Client: My target is the PLAT domain of the rat lipoxygenase ALOX15B: AKFRVRVSTGEACGAGTWDKVSVSIVGTHGESPLVPLDHLGKEFSAGAEEDFEVTLPQDVGTVLMLRIHKAPPEAPLPLLSFPPDAWYCRWFELEWLPGAALRFPCYQWLEGAGELVLREGAAK

My starting binder is this antibody Fv: VH: EVQLVQSGAEVKKPGESLKISCKGSGYSFTRIFIGWVRQMPGKGLEWMGIINPFRGYTRYSPSFQGQVTISADKSITTAYLQWSSLKASDTAMYYCARYDYDESTHYWGQGTLVTVSS VL: DIVMTQTPLSSPVTLGQPASISCRSSQSLLDKNGINLLSWLQQRPGQPPRLLIYDASNRFSGVPDRFSGSGAGTDFTLKISRVEAEDVGVYYCMQLGDVPPTFGGGTKVEIK

Co-folded model of the target and the binder:
Amino acid sequence: AKFRVRVSTGEACGAGTWDKVSVSIVGTHGESPLVPLDHLGKEFSAGAEEDFEVTLPQDVGTVLMLRIHKAPPEAPLPLLSFPPDAWYCRWFELEWLPGAALRFPCYQWLEGAGELVLREGAAK
Amino acid sequence: EVQLVQSGAEVKKPGESLKISCKGSGYSFTRIFIGWVRQMPGKGLEWMGIINPFRGYTRYSPSFQGQVTISADKSITTAYLQWSSLKASDTAMYYCARYDYDESTHYWGQGTLVTVSS
Amino acid sequence: DIVMTQTPLSSPVTLGQPASISCRSSQSLLDKNGINLLSWLQQRPGQPPRLLIYDASNRFSGVPDRFSGSGAGTDFTLKISRVEAEDVGVYYCMQLGDVPPTFGGGTKVEIK
């Protein structure tokens, strides 16, 4: 199944991240693998709203939650290894059909590496 | 194609300040690092330091810590190497090198010759 | 800092004959994934350095197959199977296994 994943980054100075952000979709049939949100020229810059196309190998059923994973990119060279940075994520939006979009509010800093589970928000 | 374009040659006097530049191309400037290497006349290569332009985070060789400043302006895809007070011993060729965050490879700029003499 | 010892300092070679350059590191360059973090650079006269070999044995894009790298741990070799006139220059090994990266002293390859 194909999904459009839209990600909104806060506008404050320093809100963006260069860390790797991945998502898994949690549904009634189970949880998808983590899918990296990695697209040439998309950088989670401050104030950005960025779209990613995500293709899942299996149907997850009715979507319940999103799992967000953030970690520094793996660097092959030690000189390229830096600590994870902070990211202010406003929301995620998941769409698979026109008019079938779900918004997942976040509105918090993700200060380092880690993961977060987001639930759909009724007020979009 | 990946290209690094460095600023032109400089002739300076001791005590003067200087800022030289290395401009990269491409959409992934926040996903690259720019390193600086010195080559004194007739000598080998010396690694000076590196910057992640997206975060501004730098790492210096101990030999160059406190001797130079490495900075970047991500809005124009440019990294800088700067001296507050040049010495004659700063006469050298200065190269920048670009690293992509997920690769073991790198690309070199054309060099900037800095000459410091009375 | 990792000390890189490069030999020979000078390698005059008859055109079409092989050349071999050695590089030894003061500690292992093997990373946690089994990769040897050593690169070979070529600097032709009047030009910037260019990458030839990365990860000890991988040729960089556009590098002729007469260049090959080998070795592991602390001992590494760059070979040029048949030296051509355009191969004249100084060759450096560069370790990327620890910060700061460090270079060998260089080997001048020239046609005799």

Where do they meet?

Consultant: Mainly along the target's Pro73 to Ala86 stretch, including hydrophobic Leu77, Leu79, Leu80 and Phe82, and at the loops bearing Trp18 and Glu43. Binder residues are marked HC or LC for heavy or light chain, and unmarked residues are the target's. Numbering is sequential along each chain. All structures and binding changes here are computed predictions, unconfirmed by experiment. Each mutant is compared with the template, the best design so far.

Client: HC Arg55 lies against Trp18 and Asp85, and HC Tyr99 against Leu77, Leu79 and Leu80. What do HC R55K and HC Y99F do?

Consultant: The modelled interaction stays about the same. The lysine adds a salt bridge to Asp85 and a hydrogen bond to the Gly16 backbone, while the phenylalanine loses Leu79. Gains and losses may cancel.

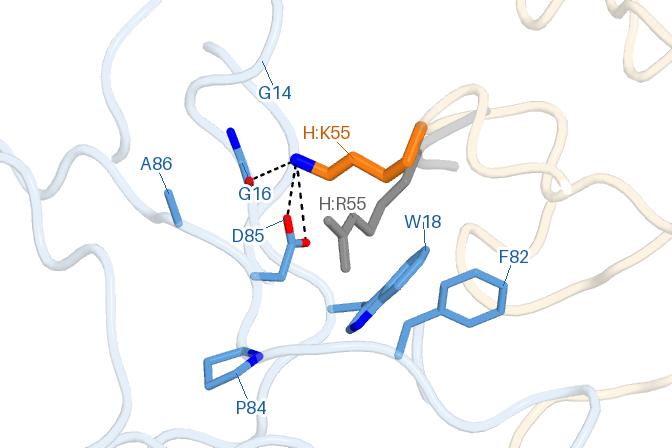
HC R55K near Gly16, Trp18 and Asp85, with the old side chain gray, the new one orange and target residues blue. Only one of the repeated predictions is pictured each time, with dashes for its possible hydrogen bonds; only those that persist from model to model count as bonds in the text.

Client: Suppose HC R55K comes with HC E103T, where the glutamate grazes Pro76, Leu77 and Leu80?

Consultant: That mutant underperforms badly in silico. Its placement is too uncertain for contacts to explain why. Since the lysine is tolerated in the previous mutant, suspicion falls on HC E103T or the combination.

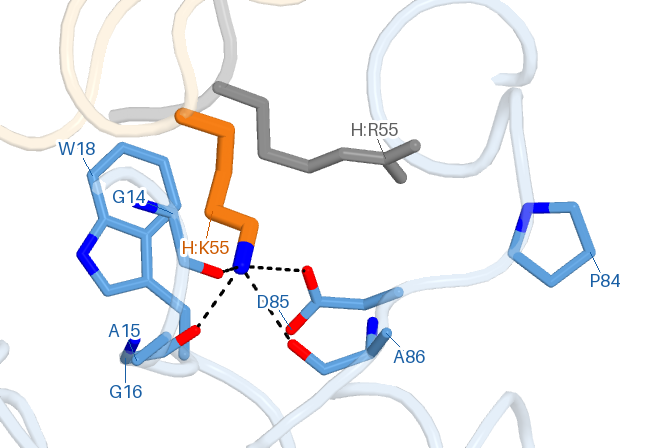
HC R55K beside Gly16, Trp18 and Asp85.

Client: HC Thr30 hydrogen-bonds to Glu43, and LC Asp98 just brushes Pro78. How about HC T30K with LC D98A?

Consultant: Predicted affinity hardly moves. The lysine meets Trp18 and bonds to the backbones of Thr17 and Glu43, perhaps trading one polar attachment for another. The alanine remains peripheral.

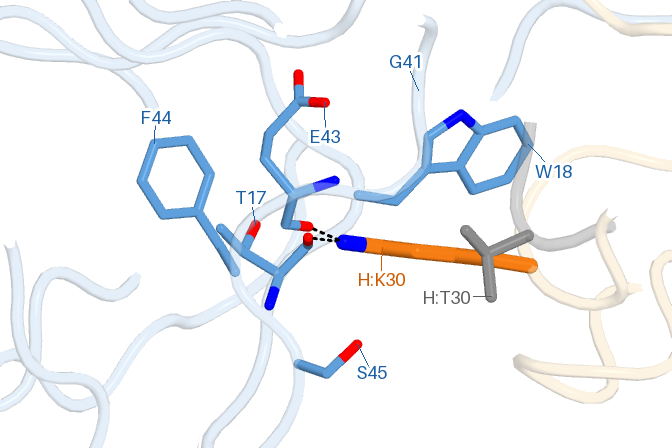
HC T30K with Thr17, Trp18 and Glu43.

Client: And HC T30N at that Glu43 contact, plus HC D102Y, where the aspartate skims Pro76?

Consultant: The modelled interaction gets weaker. The asparagine reaches Trp18, Gly41 and Lys42 and bonds to the Gly41 and Glu43 backbones, while the tyrosine meets Pro73. These contacts don't explain the decline, and neither replacement can be blamed alone.

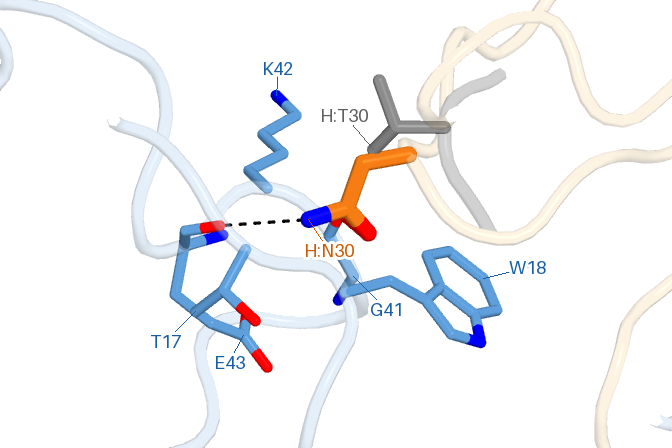
HC T30N among Trp18, Gly41, Lys42 and Glu43.

Client: HC Tyr57 rests on Phe82. What happens with HC Y57R?

Consultant: It ties with the template in silico. Arginine keeps the Phe82 contact and hydrogen-bonds to the Pro83 backbone. Its long chain and flat tip probably stand in for the ring.

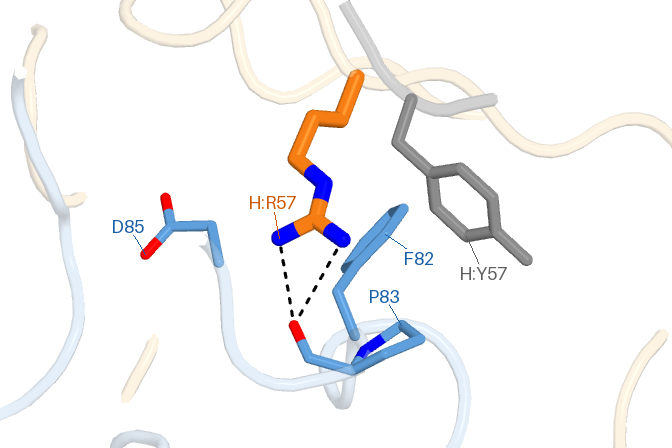
HC Y57R next to Phe82, Pro83 and Asp85.

Client: HC Tyr101 touches Trp18 and Pro73, HC Asp102 skims Pro76, and HC Ser104 brushes Pro76 and Leu77. What of HC Y101W, HC D102Y and HC S104Y together?

Consultant: Affinity is expected to stay similar. The tryptophan covers Pro73, Glu74 and Ala75 but leaves Trp18. HC Tyr104 settles against Pro76 and Leu77, and HC Tyr102 stays marginal. The larger rings seem mostly to redistribute contact.

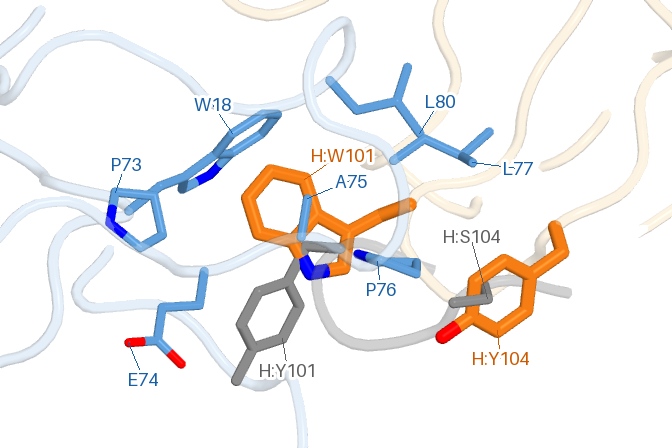
HC Y101W and HC S104Y with Trp18 and Pro73 through Leu77.

Client: HC Arg31 has no steady partner, while HC Arg55 has Trp18 and Asp85. What about HC R31Y with HC R55L?

Consultant: The prediction is essentially unchanged. The tyrosine bonds to the Gly41 backbone, and the leucine touches Trp18, Phe82 and Asp85. HC Arg59, however, loses its hydrogen bonds to the Leu79 and Ser81 backbones, possibly offsetting those additions.

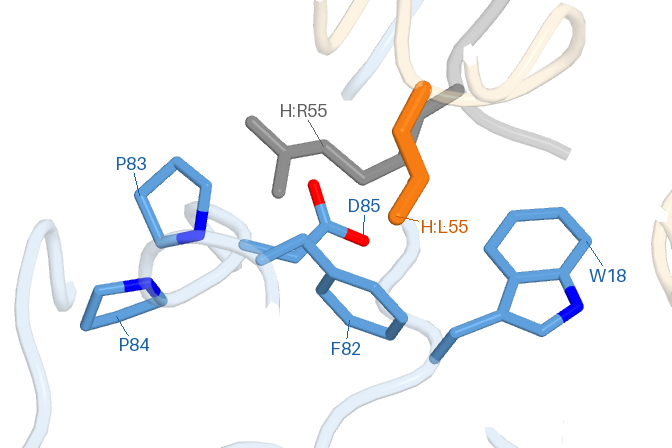
HC R55L beside Trp18, Phe82 and Asp85.

Client: And HC R31W alone, at that unengaged position?

Consultant: It performs like the template in silico. The tryptophan reaches Trp18 and Pro73, but the same HC Arg59 bonds disappear, suggesting a similar trade.

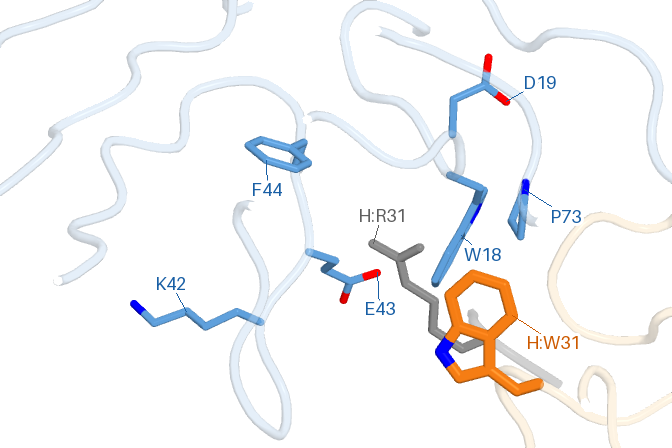
HC R31W near Trp18, Glu43 and Pro73.

Client: HC Asn52 scarcely reaches Trp18, and HC Tyr57 sits on Phe82. How does HC N52Q with HC Y57R fare?

Consultant: The modelled interaction gets stronger, and this mutant becomes the template. The glutamine lies against Trp18, while the arginine holds Phe82 and bonds to the Pro83 backbone. HC Arg55 shifts from Trp18 to the Gly16 backbone. Since HC Y57R alone is neutral, glutamine's extra reach may matter, by itself or through the pairing.

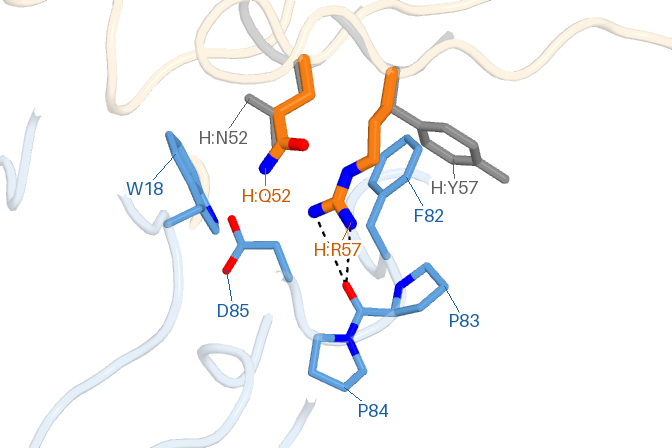
HC N52Q and HC Y57R with Trp18, Phe82 and Pro83.

Client: HC Arg59 touches Phe82 and bonds to the backbones of Pro78, Leu79 and Ser81. HC Asp100 grazes Leu80. What do HC R59I and HC D100T give?

Consultant: They are expected to reduce affinity. Isoleucine keeps Phe82, but its side chain cannot donate hydrogen bonds, a plausible cause. The threonine remains marginal, though its effect isn't separated. HC Phe33 and HC Gln52 also lose Trp18.

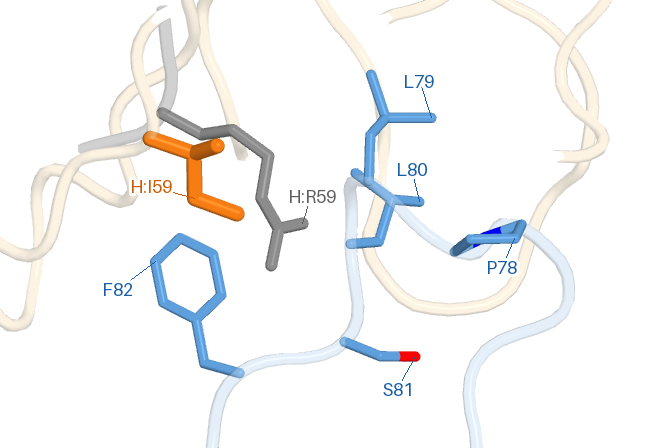
HC R59I alongside Pro78 through Phe82.

Client: What about HC Y101L, where the tyrosine contacts Trp18 and Pro73?

Consultant: Computed affinity holds steady. Leucine keeps both partners and adds Ala75, so an aromatic ring seems unnecessary here.

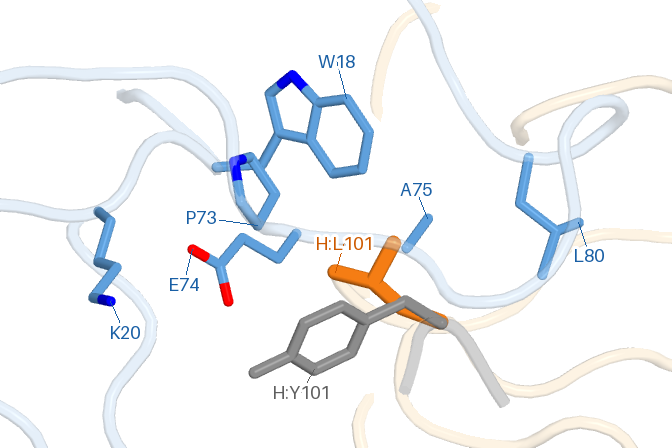
HC Y101L with Trp18, Pro73 and Ala75.

Client: HC Ser28 lightly touches Glu43, and in this template LC Leu37 only skirts Pro76 through Pro78. How about HC S28Y with LC L37I?

Consultant: No real difference is predicted. The tyrosine finds Leu40 and the isoleucine stays at the margin. HC Phe33 and HC Gln52 lose Trp18, so a gain at the edge may be paid for at the centre.

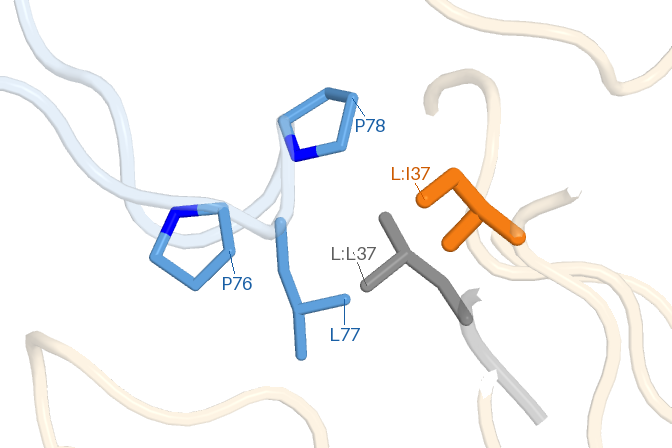
LC L37I beside Pro76, Leu77 and Pro78.

Client: HC Thr30 contacts Glu43, HC Thr58 brushes Phe82, and LC Val99 sits against Pro78 and Leu79. What follows from HC T30W, HC T58Y and LC V99Y?

Consultant: The mutant is level with the template in silico. The tryptophan spans Trp18 and Leu40 through Lys42, HC Tyr58 stays peripheral, and LC Tyr99 keeps only Leu79. Meanwhile HC Phe33 loses Trp18 and HC Trp47 loses Leu79, so added bulk may displace existing packing.

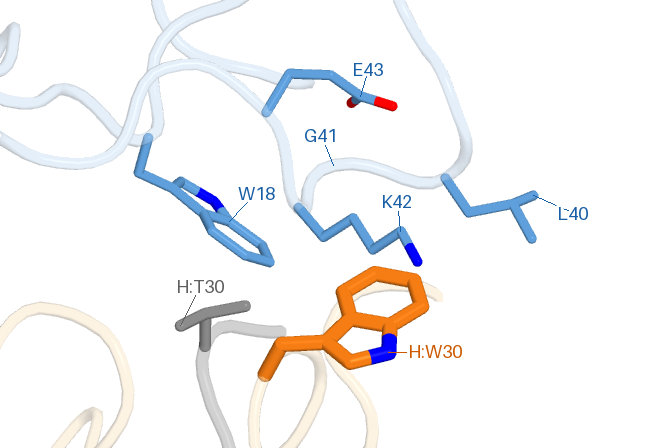
HC T30W among Trp18, Leu40, Gly41 and Lys42.

Client: HC Arg55 now forms a salt bridge with Asp85 and bonds to the Gly14, Gly16 and Ala86 backbones. HC Arg57 holds Phe82 and Pro83. What about HC R55K with the reversion HC R57Y?

Consultant: The modelled interaction is about as strong as before. Lysine keeps the salt bridge and the Gly16 bond. Tyrosine keeps Phe82 and bonds to Asp85 instead of Pro83, apparently a fair exchange.

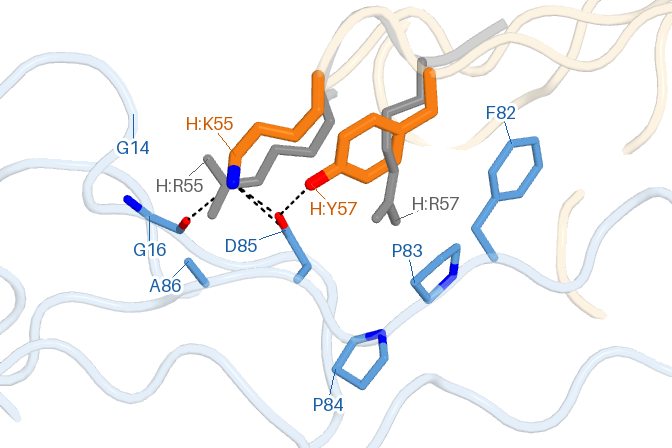
HC R55K and HC R57Y with Gly16, Phe82, Pro83 and Asp85.

Client: And HC R55K and HC R57Y plus HC Q52N, shortening the glutamine that lies on Trp18?

Consultant: Expected affinity is again similar. Asparagine reaches Trp18 here, lysine retains the arginine's polar partners, and tyrosine bonds to Asp85. This mutant is simply the starting design with HC R55K, so the loop may have alternative ways to fit, and glutamine isn't indispensable.

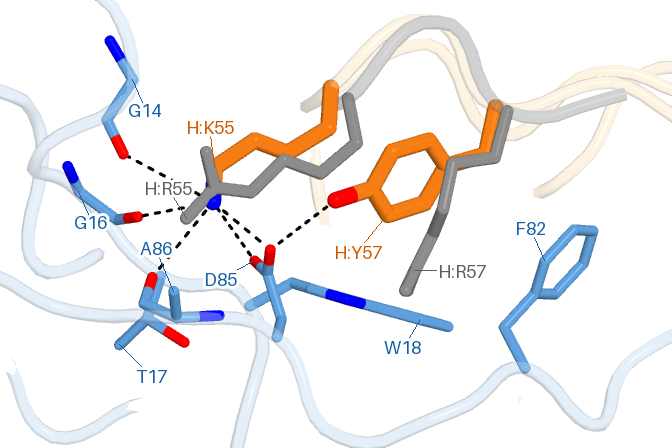
HC R55K and HC R57Y near Gly14, Trp18, Phe82 and Asp85.

Client: HC Arg55 engages Asp85 and nearby backbone, HC Tyr101 meets Trp18 and Pro73, and LC Asp31 grazes Pro76. What do HC R55K, HC Y101L and LC D31N do together?

Consultant: This mutant outperforms the template in silico and takes its place. All three new residues keep essentially the old partners. Elsewhere, HC Arg31 gains Trp18, LC Leu37 regains Pro78, and HC Thr30 loses Glu43. Smaller side chains or the removed negative charge might let the loops settle better, but no single replacement earns the credit.

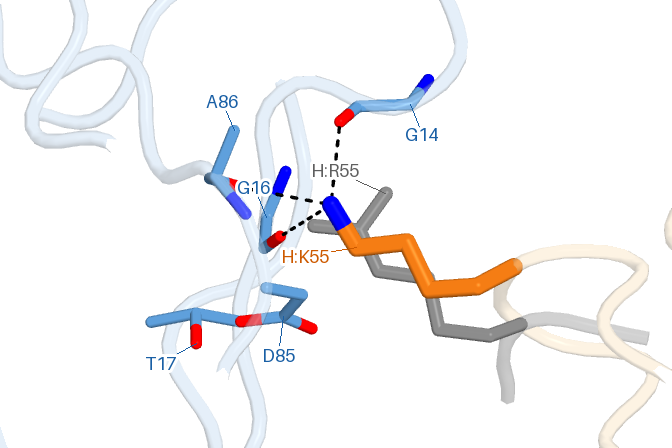
HC R55K with Gly14, Gly16, Asp85 and Ala86.

Client: HC Phe29 makes only glancing contact with Glu43. What does HC F29S do?

Consultant: It is expected to enhance affinity slightly, and it is carried forward. The serine has no steady target contact, but neighbouring HC Thr30 recovers its hydrogen bond to Glu43, suggesting an indirect effect on loop shape.

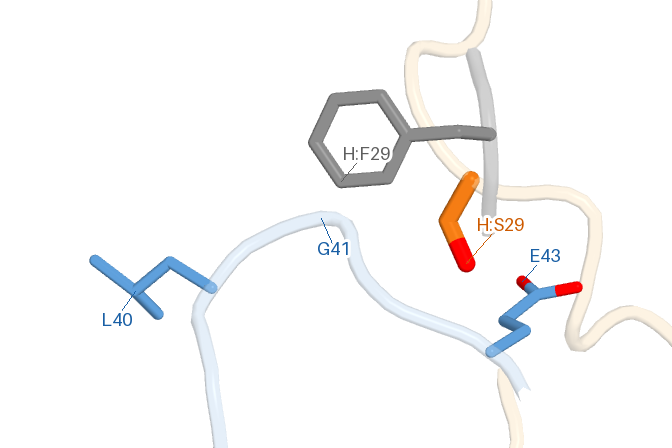
HC F29S with Leu40, Gly41 and Glu43.

Client: Which design is best overall?

Consultant: That one, carrying HC F29S, HC N52Q, HC R55K, HC Y57R, HC Y101L and LC D31N. It far outperforms the starting design in silico, although confidence in its predicted interface is moderate. Its sequence is: VH: EVQLVQSGAEVKKPGESLKISCKGSGYSSTRIFIGWVRQMPGKGLEWMGIIQPFKGRTRYSPSFQGQVTISADKSITTAYLQWSSLKASDTAMYYCARYDLDESTHYWGQGTLVTVSS VL: DIVMTQTPLSSPVTLGQPASISCRSSQSLLNKNGINLLSWLQQRPGQPPRLLIYDASNRFSGVPDRFSGSGAGTDFTLKISRVEAEDVGVYYCMQLGDVPPTFGGGTKVEIK

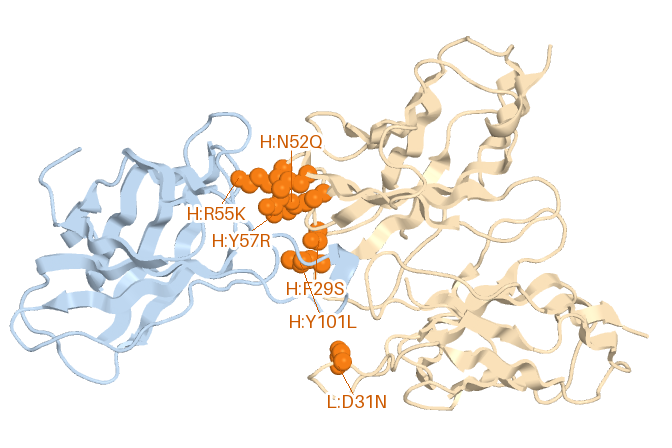
The whole final complex, with the target pale blue, the binder pale orange and side chains that differ from the start as orange spheres.

Client: So what does this target want from a binder?

Consultant: The predictions favor hydrophobic cover for Leu77 through Phe82, supplied by aromatic HC Phe33, HC Trp47 and HC Tyr99 and by aliphatic HC Ile50, LC Leu37, LC Leu96, LC Val99 and LC Pro101. They also favor surrounding Trp18 with HC Arg31, HC Phe33, HC Gln52, HC Phe54 and HC position 101, where leucine suffices.

Exposed target backbone suits long hydrogen-bond donors: arginine at HC 59, and lysine or arginine at HC 55, which also pairs with Asp85. HC 57 accepts arginine or tyrosine against Phe82. A small serine at HC 29 appears to help HC Thr30 bond to Glu43.

The combinations to avoid are HC R59I with HC D100T, HC T30N with HC D102Y, and especially HC E103T with HC R55K. Adding large aromatics around the rim brings no predicted gain, and their new contacts often come with losses at Trp18 or Leu79.